Researcher: The target is a CheW-like domain-containing protein from Eubacteriales: MSMEEQKFVIFQLADQRYGMHLMRVNGIEQDYHVIPVPNAPEGISGIINLRGIVIPVYSLRERFGMNPRIDNPGKSLLVTNSHGTLLAYEVDAVEEIEEVSKECINPMPSVASNEETSFMEWVLHIGNDIVIAINVDKVLSEDAKQLVDQLIEENQ

The starting minibinder is: GKDKKKFEKKEAEEAIKMLLEFVEGAIKFMEEYGDPKDDLKKEIKDILEIIEDPPKGHNYRDVRKIARKFMRAFLIKFLKEYFKEKLQ

The two are predicted to dock like this:
Amino acid sequence: MSMEEQKFVIFQLADQRYGMHLMRVNGIEQDYHVIPVPNAPEGISGIINLRGIVIPVYSLRERFGMNPRIDNPGKSLLVTNSHGTLLAYEVDAVEEIEEVSKECINPMPSVASNEETSFMEWVLHIGNDIVIAINVDKVLSEDAKQLVDQLIEENQ
Amino acid sequence: GKDKKKFEKKEAEEAIKMLLEFVEGAIKFMEEYGDPKDDLKKEIKDILEIIEDPPKGHNYRDVRKIARKFMRAFLIKFLKEYFKEKLQ
């Protein structure tokens, strides 16, 4: 029984690997067109129309303080669900799905935790690597969530 | 109009606060786990230089980007040292 193992989607931003719970990922899109939106909330690069559904696109590069990457044919969207709200996270690449044993999943140590890092909730040990896993519910502030909801409503 | 400049100043101050919180966390980490090669101390020095003399002409997004860059760089280093005995 795999109740003591959890599945994570592993993705890249620059030269680092990160994870998010597979159960939070509704889909992975690689052939998409982001429609820019004026005055978008911080982190939101625009929207996509995915089979009739408007989904805001959030730049994880921007969230991690990275410069945009101009030419990335391998870029992908991780379409996630946070309490009924769909949000697409743009990443440099999606690598694989990893099954991670409970003993290899640790909470982020409190000494490394602050308001800016609260969404980086878990530390995964995969082989000889440390992989930070994010909690999709905590990436957006409450104010940003309201602006995202408004953005979705205005573009339906 | 002038509320934009006031808002940008507040966001820059919040970014500086984040860097200071990182420094405080790193110091607590070194007190508990040590820093035998002074690697963390050297990186803290770089952060403190930015806090004392922030880049000129930047709006709040530039300061936040700098803070997030250091957050990312230091976090991996902290975690490697923090979990050193578990990475076998």

Modeller: Every structure and outcome here is computed, and none has been checked by experiment.

Researcher: What does I76L+F83G do in the binder's third helix?

Modeller: It scores below the starting design, which remains the parent. Binder Ile76 rests on target Ile132, and binder Phe83 covers target Asn106, Pro109 and Val123. The variant has no reliable pose. Glycine removes the ring and tends to weaken helices, a plausible cause, though the two replacements cannot be separated.

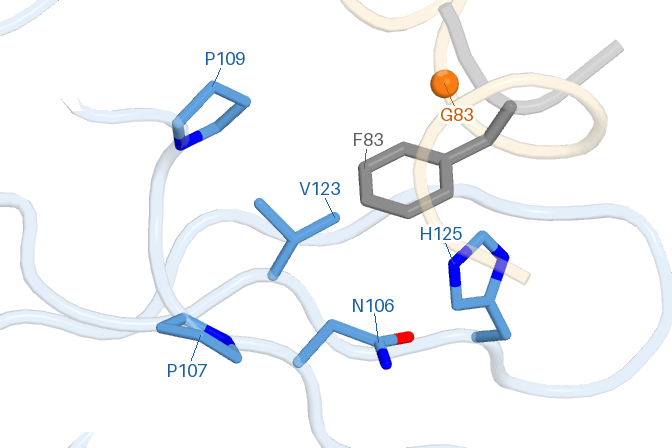
F83G near target Asn106, Pro109 and Val123, with the old side chain gray, the new orange and target residues blue. Dashes in these pictures mark polar contacts in a single prediction; the text goes by what most predictions agree on, which may be fewer bonds.

Researcher: And R72L+Y82W, on the same helix?

Modeller: It scores about level, so the parent stays. Binder Leu72 still touches target Phe64 but loses arginine's hydrogen bond to that backbone and its contact with Met66. Binder Trp82 keeps target Pro109 and adds Val111. Gains and losses may cancel.

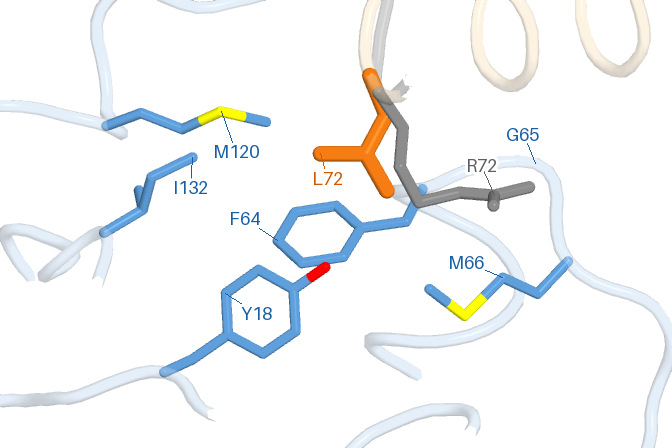
R72L beside target Phe64, Gly65 and Met66.

Researcher: How does F29Y+R61E fare?

Modeller: It is a poorer predicted binder and is dropped. In the parent, binder Phe29, in the first helix, touches target Val111, while binder Arg61 grazes target Glu42. Glutamate might repel Glu42, but without a dependable pose that is conjecture.

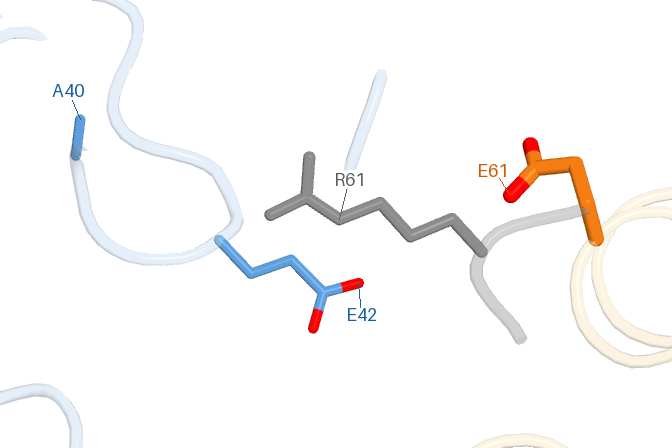
R61E near target Ala40 and Glu42, with the variant overlaid on the parent's pose.

Researcher: What about F29R+R64N+Q88S?

Modeller: The calculation disfavors it, so the parent stands. No convincing pose emerges. Binder Arg64 forms salt bridges with target Glu42 and Glu116, which neutral asparagine cannot replace, and Arg29 would bring charge toward the target's nonpolar Val111. Either could hurt. The binder's terminal Gln88 has no steady contact to lose.

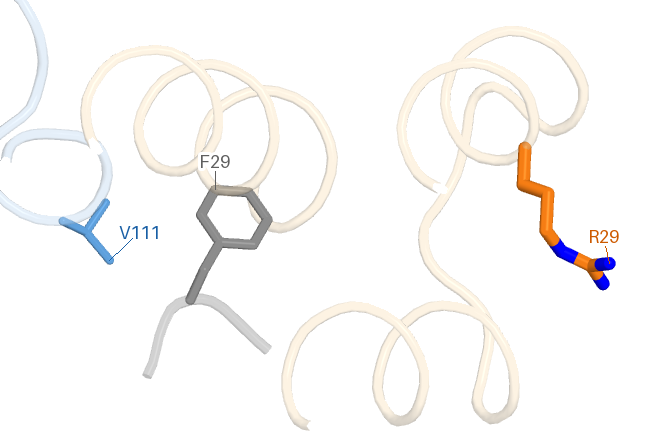
F29R near target Val111, with the variant overlaid on the parent's pose.

Researcher: What comes of M18S+R68K, in the first and third helices?

Modeller: It is predicted to boost binding and becomes the parent. Binder Ser18 keeps target Glu116 and adds Asn114, including a backbone hydrogen bond. Binder Lys68 gives up arginine's salt bridges to target Glu42 and Glu116. Meanwhile binder Phe22 and Phe78 take over target Val111 from Phe29. Smaller side chains may let the helices settle differently.

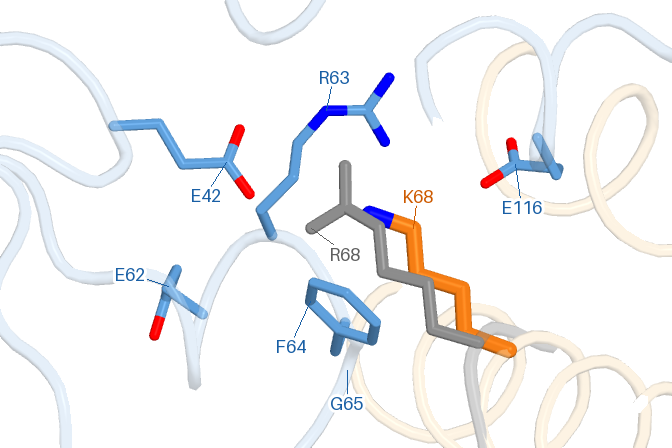
R68K among target Glu42, Arg63, Phe64 and Glu116.

Researcher: What happens with E21Q+K69G?

Modeller: Predicted binding is essentially unchanged, and the parent stays. Binder Glu21 only brushes target Asn114, and Lys69 has no lasting contact. Neither replacement engages the target, so both positions seem peripheral.

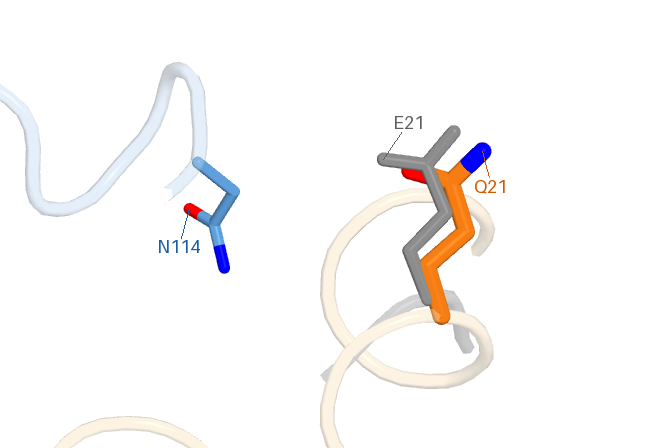
E21Q near target Asn114.

Researcher: How about I76A+L87A?

Modeller: This variant scores below the parent and is set aside. Binder Ile76 touches target Gln16 and Ile132, whereas alanine scarcely reaches Gln16. Binder Arg64 aside, the nearby basic residue Lys80 also leaves target Ile130. Position 87 has no steady contact either way, so thinner packing may explain the drop in this parent.

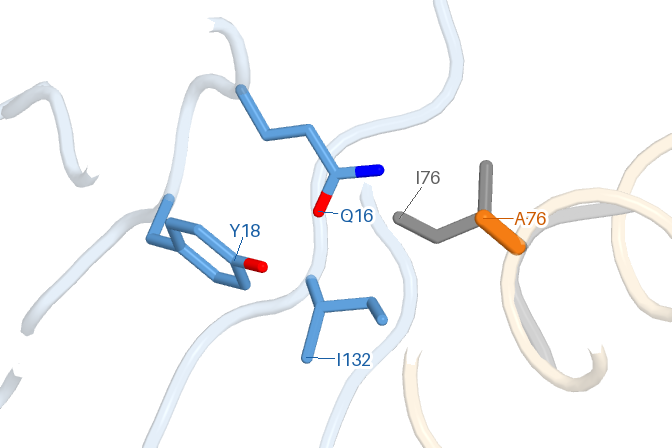
I76A beside target Gln16, Tyr18 and Ile132.

Researcher: And I76T+F83Y?

Modeller: It is a far poorer predicted binder, with no trustworthy pose, and is dropped. Both replacements bring hydroxyls to largely nonpolar contacts: binder position 76 faces target Ile132, and 83 faces target Pro109, Val123 and Ile130. This pair cannot show which matters.

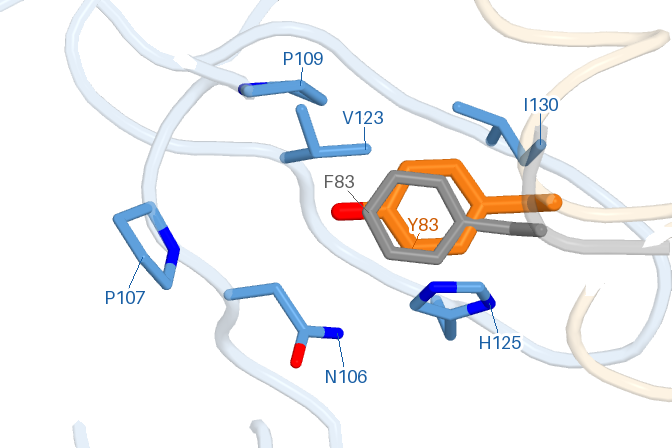
F83Y near target Asn106, Pro109, Val123, His125 and Ile130.

Researcher: What does K68Y+F83H give?

Modeller: It scores far below the parent, which stays. The pose is too uncertain to read. Tyrosine may fit badly where binder Lys68 lies along target Phe64 and Gly65, or the smaller, more polar histidine may cover target Pro109 and Val123 poorly.

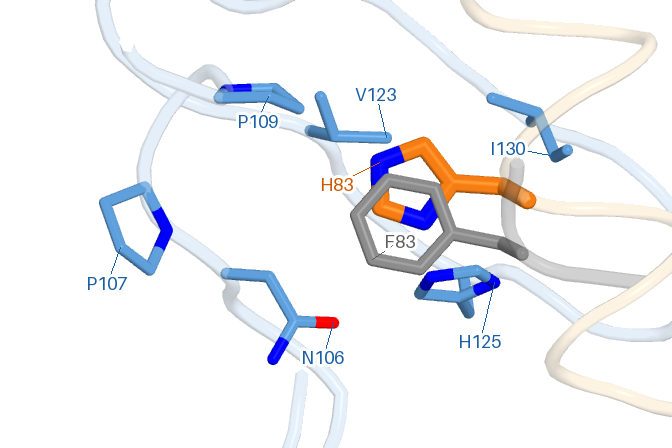
F83H near target Pro109, Val123 and His125.

Researcher: What about R72Y+F83Y+E85V?

Modeller: The calculation favors it, making it the parent. Binder Arg72 contacts target Phe64 and Met66; Tyr72 instead lies against Phe64, Phe119 and Met120 and hydrogen-bonds to Arg63 and Glu116. A ring with a polar tip plausibly suits this hydrophobic patch and its charged rim. Binder Tyr83 keeps most of phenylalanine's contacts, and Val85 makes none. Tyrosine is evidently acceptable at 83 here, which casts suspicion on the earlier I76T.

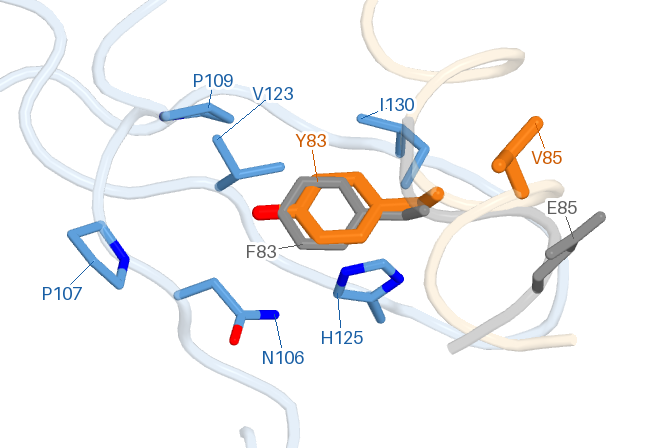
F83Y and E85V, with target Asn106, Pro109, Val123 and His125.

Researcher: How does I76A+Y83F compare?

Modeller: It scores about the same, so the parent is kept. Binder Phe83 touches the same target residues as tyrosine, suggesting the hydroxyl matters little. Binder Ala76 again loses target Ile132, this time without an evident net cost.

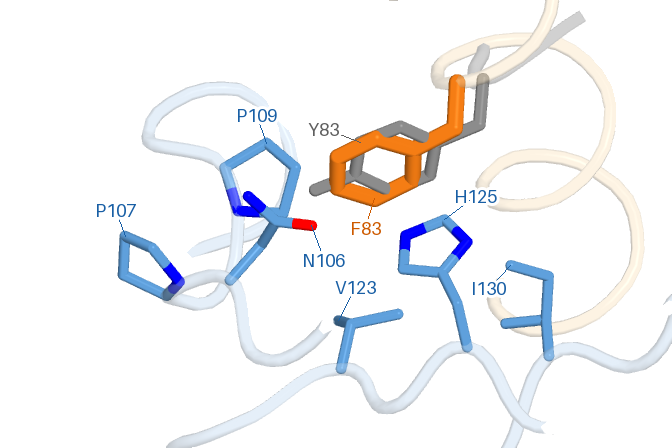
Y83F beside target Asn106, Pro109, Val123 and His125.

Researcher: And E11M+L79I?

Modeller: It is predicted to diminish binding and is not kept. Binder Met11 removes a negative charge near target Glu42, which ought to help. But binder Ile79 loses leucine's contact with target Ile132, while keeping Met108, Pro109 and Val123. Branching nearer the backbone probably fits this hydrophobic site less well.

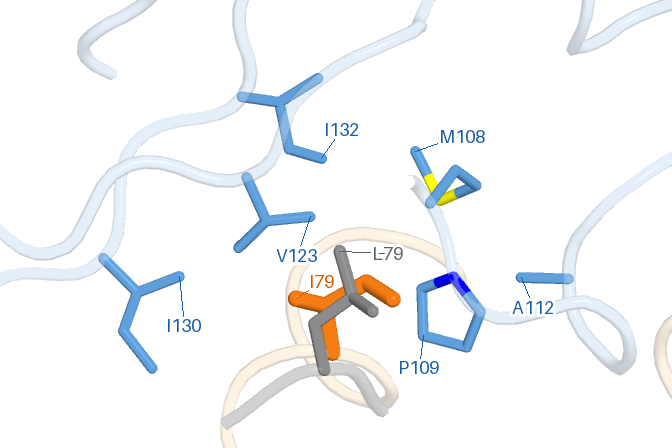
L79I among target Met108, Pro109, Val123 and Ile132.

Researcher: What is the result for I76N+F78T?

Modeller: The calculation strongly disfavors it, and the parent stays. Binder Asn76 keeps target Gln16 but leaves Ile132, and binder Thr78 loses the ring's contact with target Val111. Since alanine can lose Ile132 with little effect, the likelier causes are polarity at 76 or the missing ring at 78.

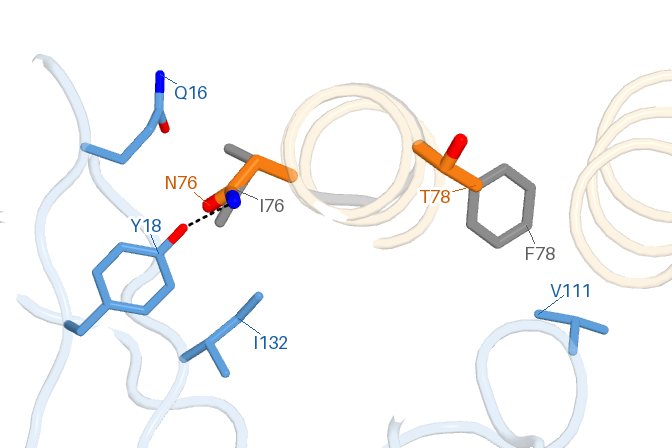
I76N and F78T with target Gln16, Val111 and Ile132.

Researcher: How does E14R+M71L do?

Modeller: It is a better predicted binder and takes over as parent. Binder Glu14 has no steady contact, while Arg14 forms a salt bridge with target Glu115. Binder Leu71 keeps methionine's contact with target Glu116 and adds Thr117. Complementary charge and closer packing on this acidic loop may both contribute.

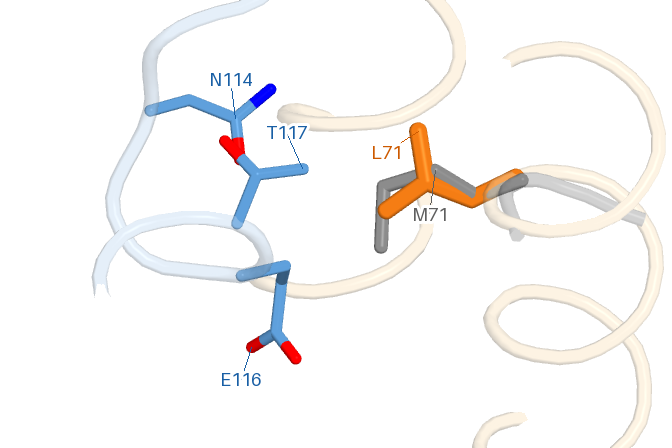
M71L beside target Asn114, Glu116 and Thr117.

Researcher: What of L71F+F78Y+L87Y?

Modeller: It scores far below the parent and is discarded. Binder Phe71 and Tyr78 keep their predecessors' target partners, and Tyr87 even gains a hydrogen bond to target Asn106. However, binder Tyr72 loses its bond to target Arg63, and Ser18 its packing against target Asn114. The larger rings may disturb the fit, but the contacts do not explain so large a fall.

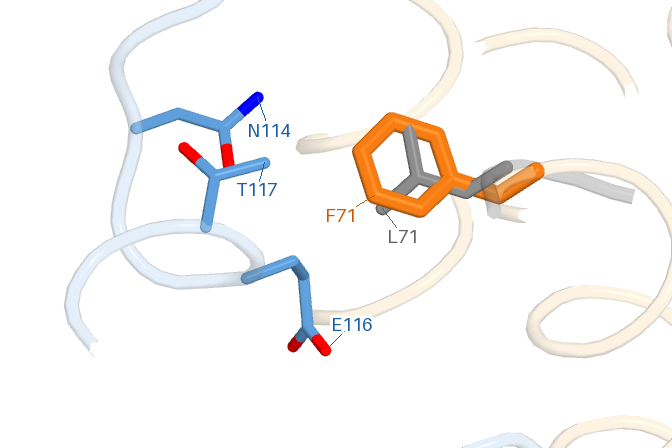
L71F beside target Asn114, Glu116 and Thr117.

Researcher: And F29W+K80R?

Modeller: It scores above the parent and replaces it. Binder position 29 has no steady target contact with either ring, and Arg80 touches target Ile130 just as lysine does. The contacts leave this gain unexplained.

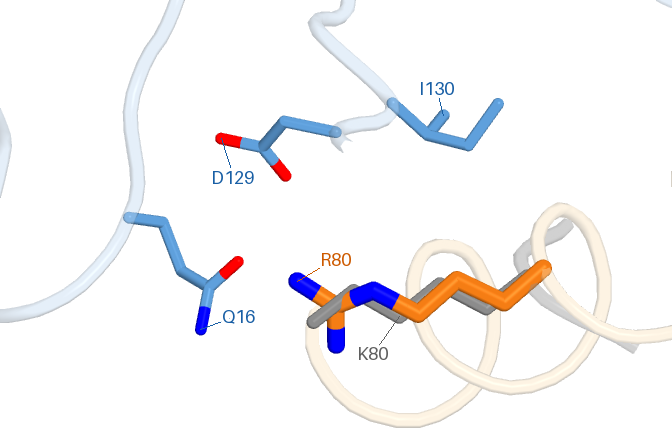
K80R near target Gln16, Asp129 and Ile130.

Researcher: What does A15V+L75V+L87A do?

Modeller: Predicted binding holds steady, and the parent stays. Binder Val15 rests on target Glu116, which alanine only grazes, while the shorter Val75 keeps target Met108 but loses Ile132. These may offset each other. Binder Ala87 gives up only a faint contact with target His125.

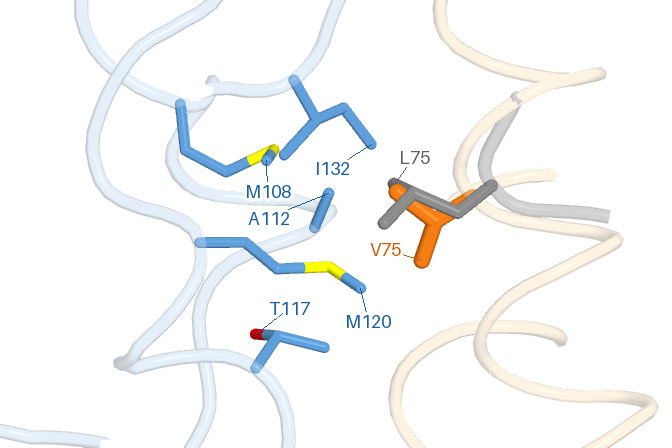
L75V near target Met108 and Ile132.

Researcher: How about K5L+A15V+I76A?

Modeller: It scores level with the parent and is not adopted. Binder position 5 makes no steady contact, Val15 again reaches target Glu116, and Ala76 again loses target Ile132. Alanine at 76 seems tolerable in the parents carrying Tyr72.

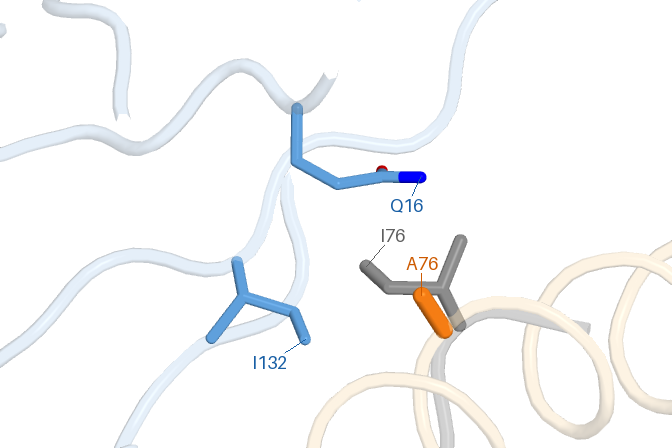
I76A beside target Gln16 and Ile132.

Researcher: Which design is best overall?

Modeller: The one carrying M18S+R68K, R72Y+F83Y+E85V, E14R+M71L and F29W+K80R. It is a far better predicted binder than the start, with a confidently modelled interface: GKDKKKFEKKEAERAIKSLLEFVEGAIKWMEEYGDPKDDLKKEIKDILEIIEDPPKGHNYRDVRKIAKKFLYAFLIKFLREYYKVKLQ

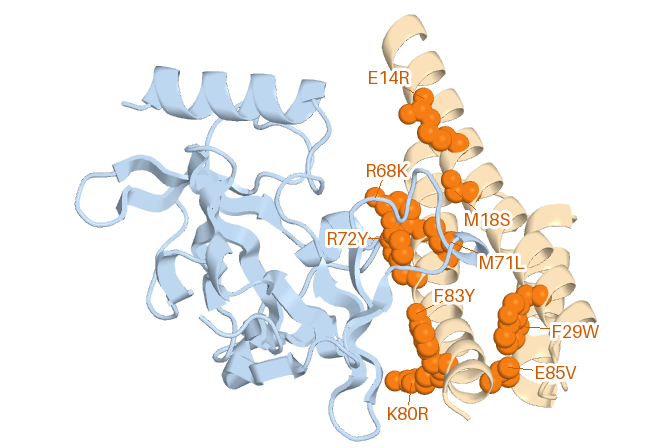
The final complex, with the target pale blue, the binder pale orange and side chains changed from the start as orange spheres.

Researcher: What does this target want from a binder?

Modeller: The predictions favor a hydrophobic face on the binder's third helix. It has leucine at 71 against target Glu116 and Thr117, tyrosine at 72 against Phe64, Phe119 and Met120, aliphatic residues at 75 and 76 toward Met108 and Ile132, and leucine at 79 reaching from Pro109 to Ile132. Phenylalanine or tyrosine at binder 83 covers target Pro109 and Val123, while binder Phe22 and Phe78 meet target Val111.

Around that face, the favored designs pair binder Arg14 and Arg64 with target Glu115 and Glu42, and place a small serine at 18 beside target Asn114.

The calculations disfavor variants with polar residues at binder 76, glycine or histidine at 83, isoleucine at 79, threonine at 78, lost positive charge at 61 or 64, or larger rings at 71 and 78 together. Every variant combines replacements, so these preferences for individual positions remain inferences.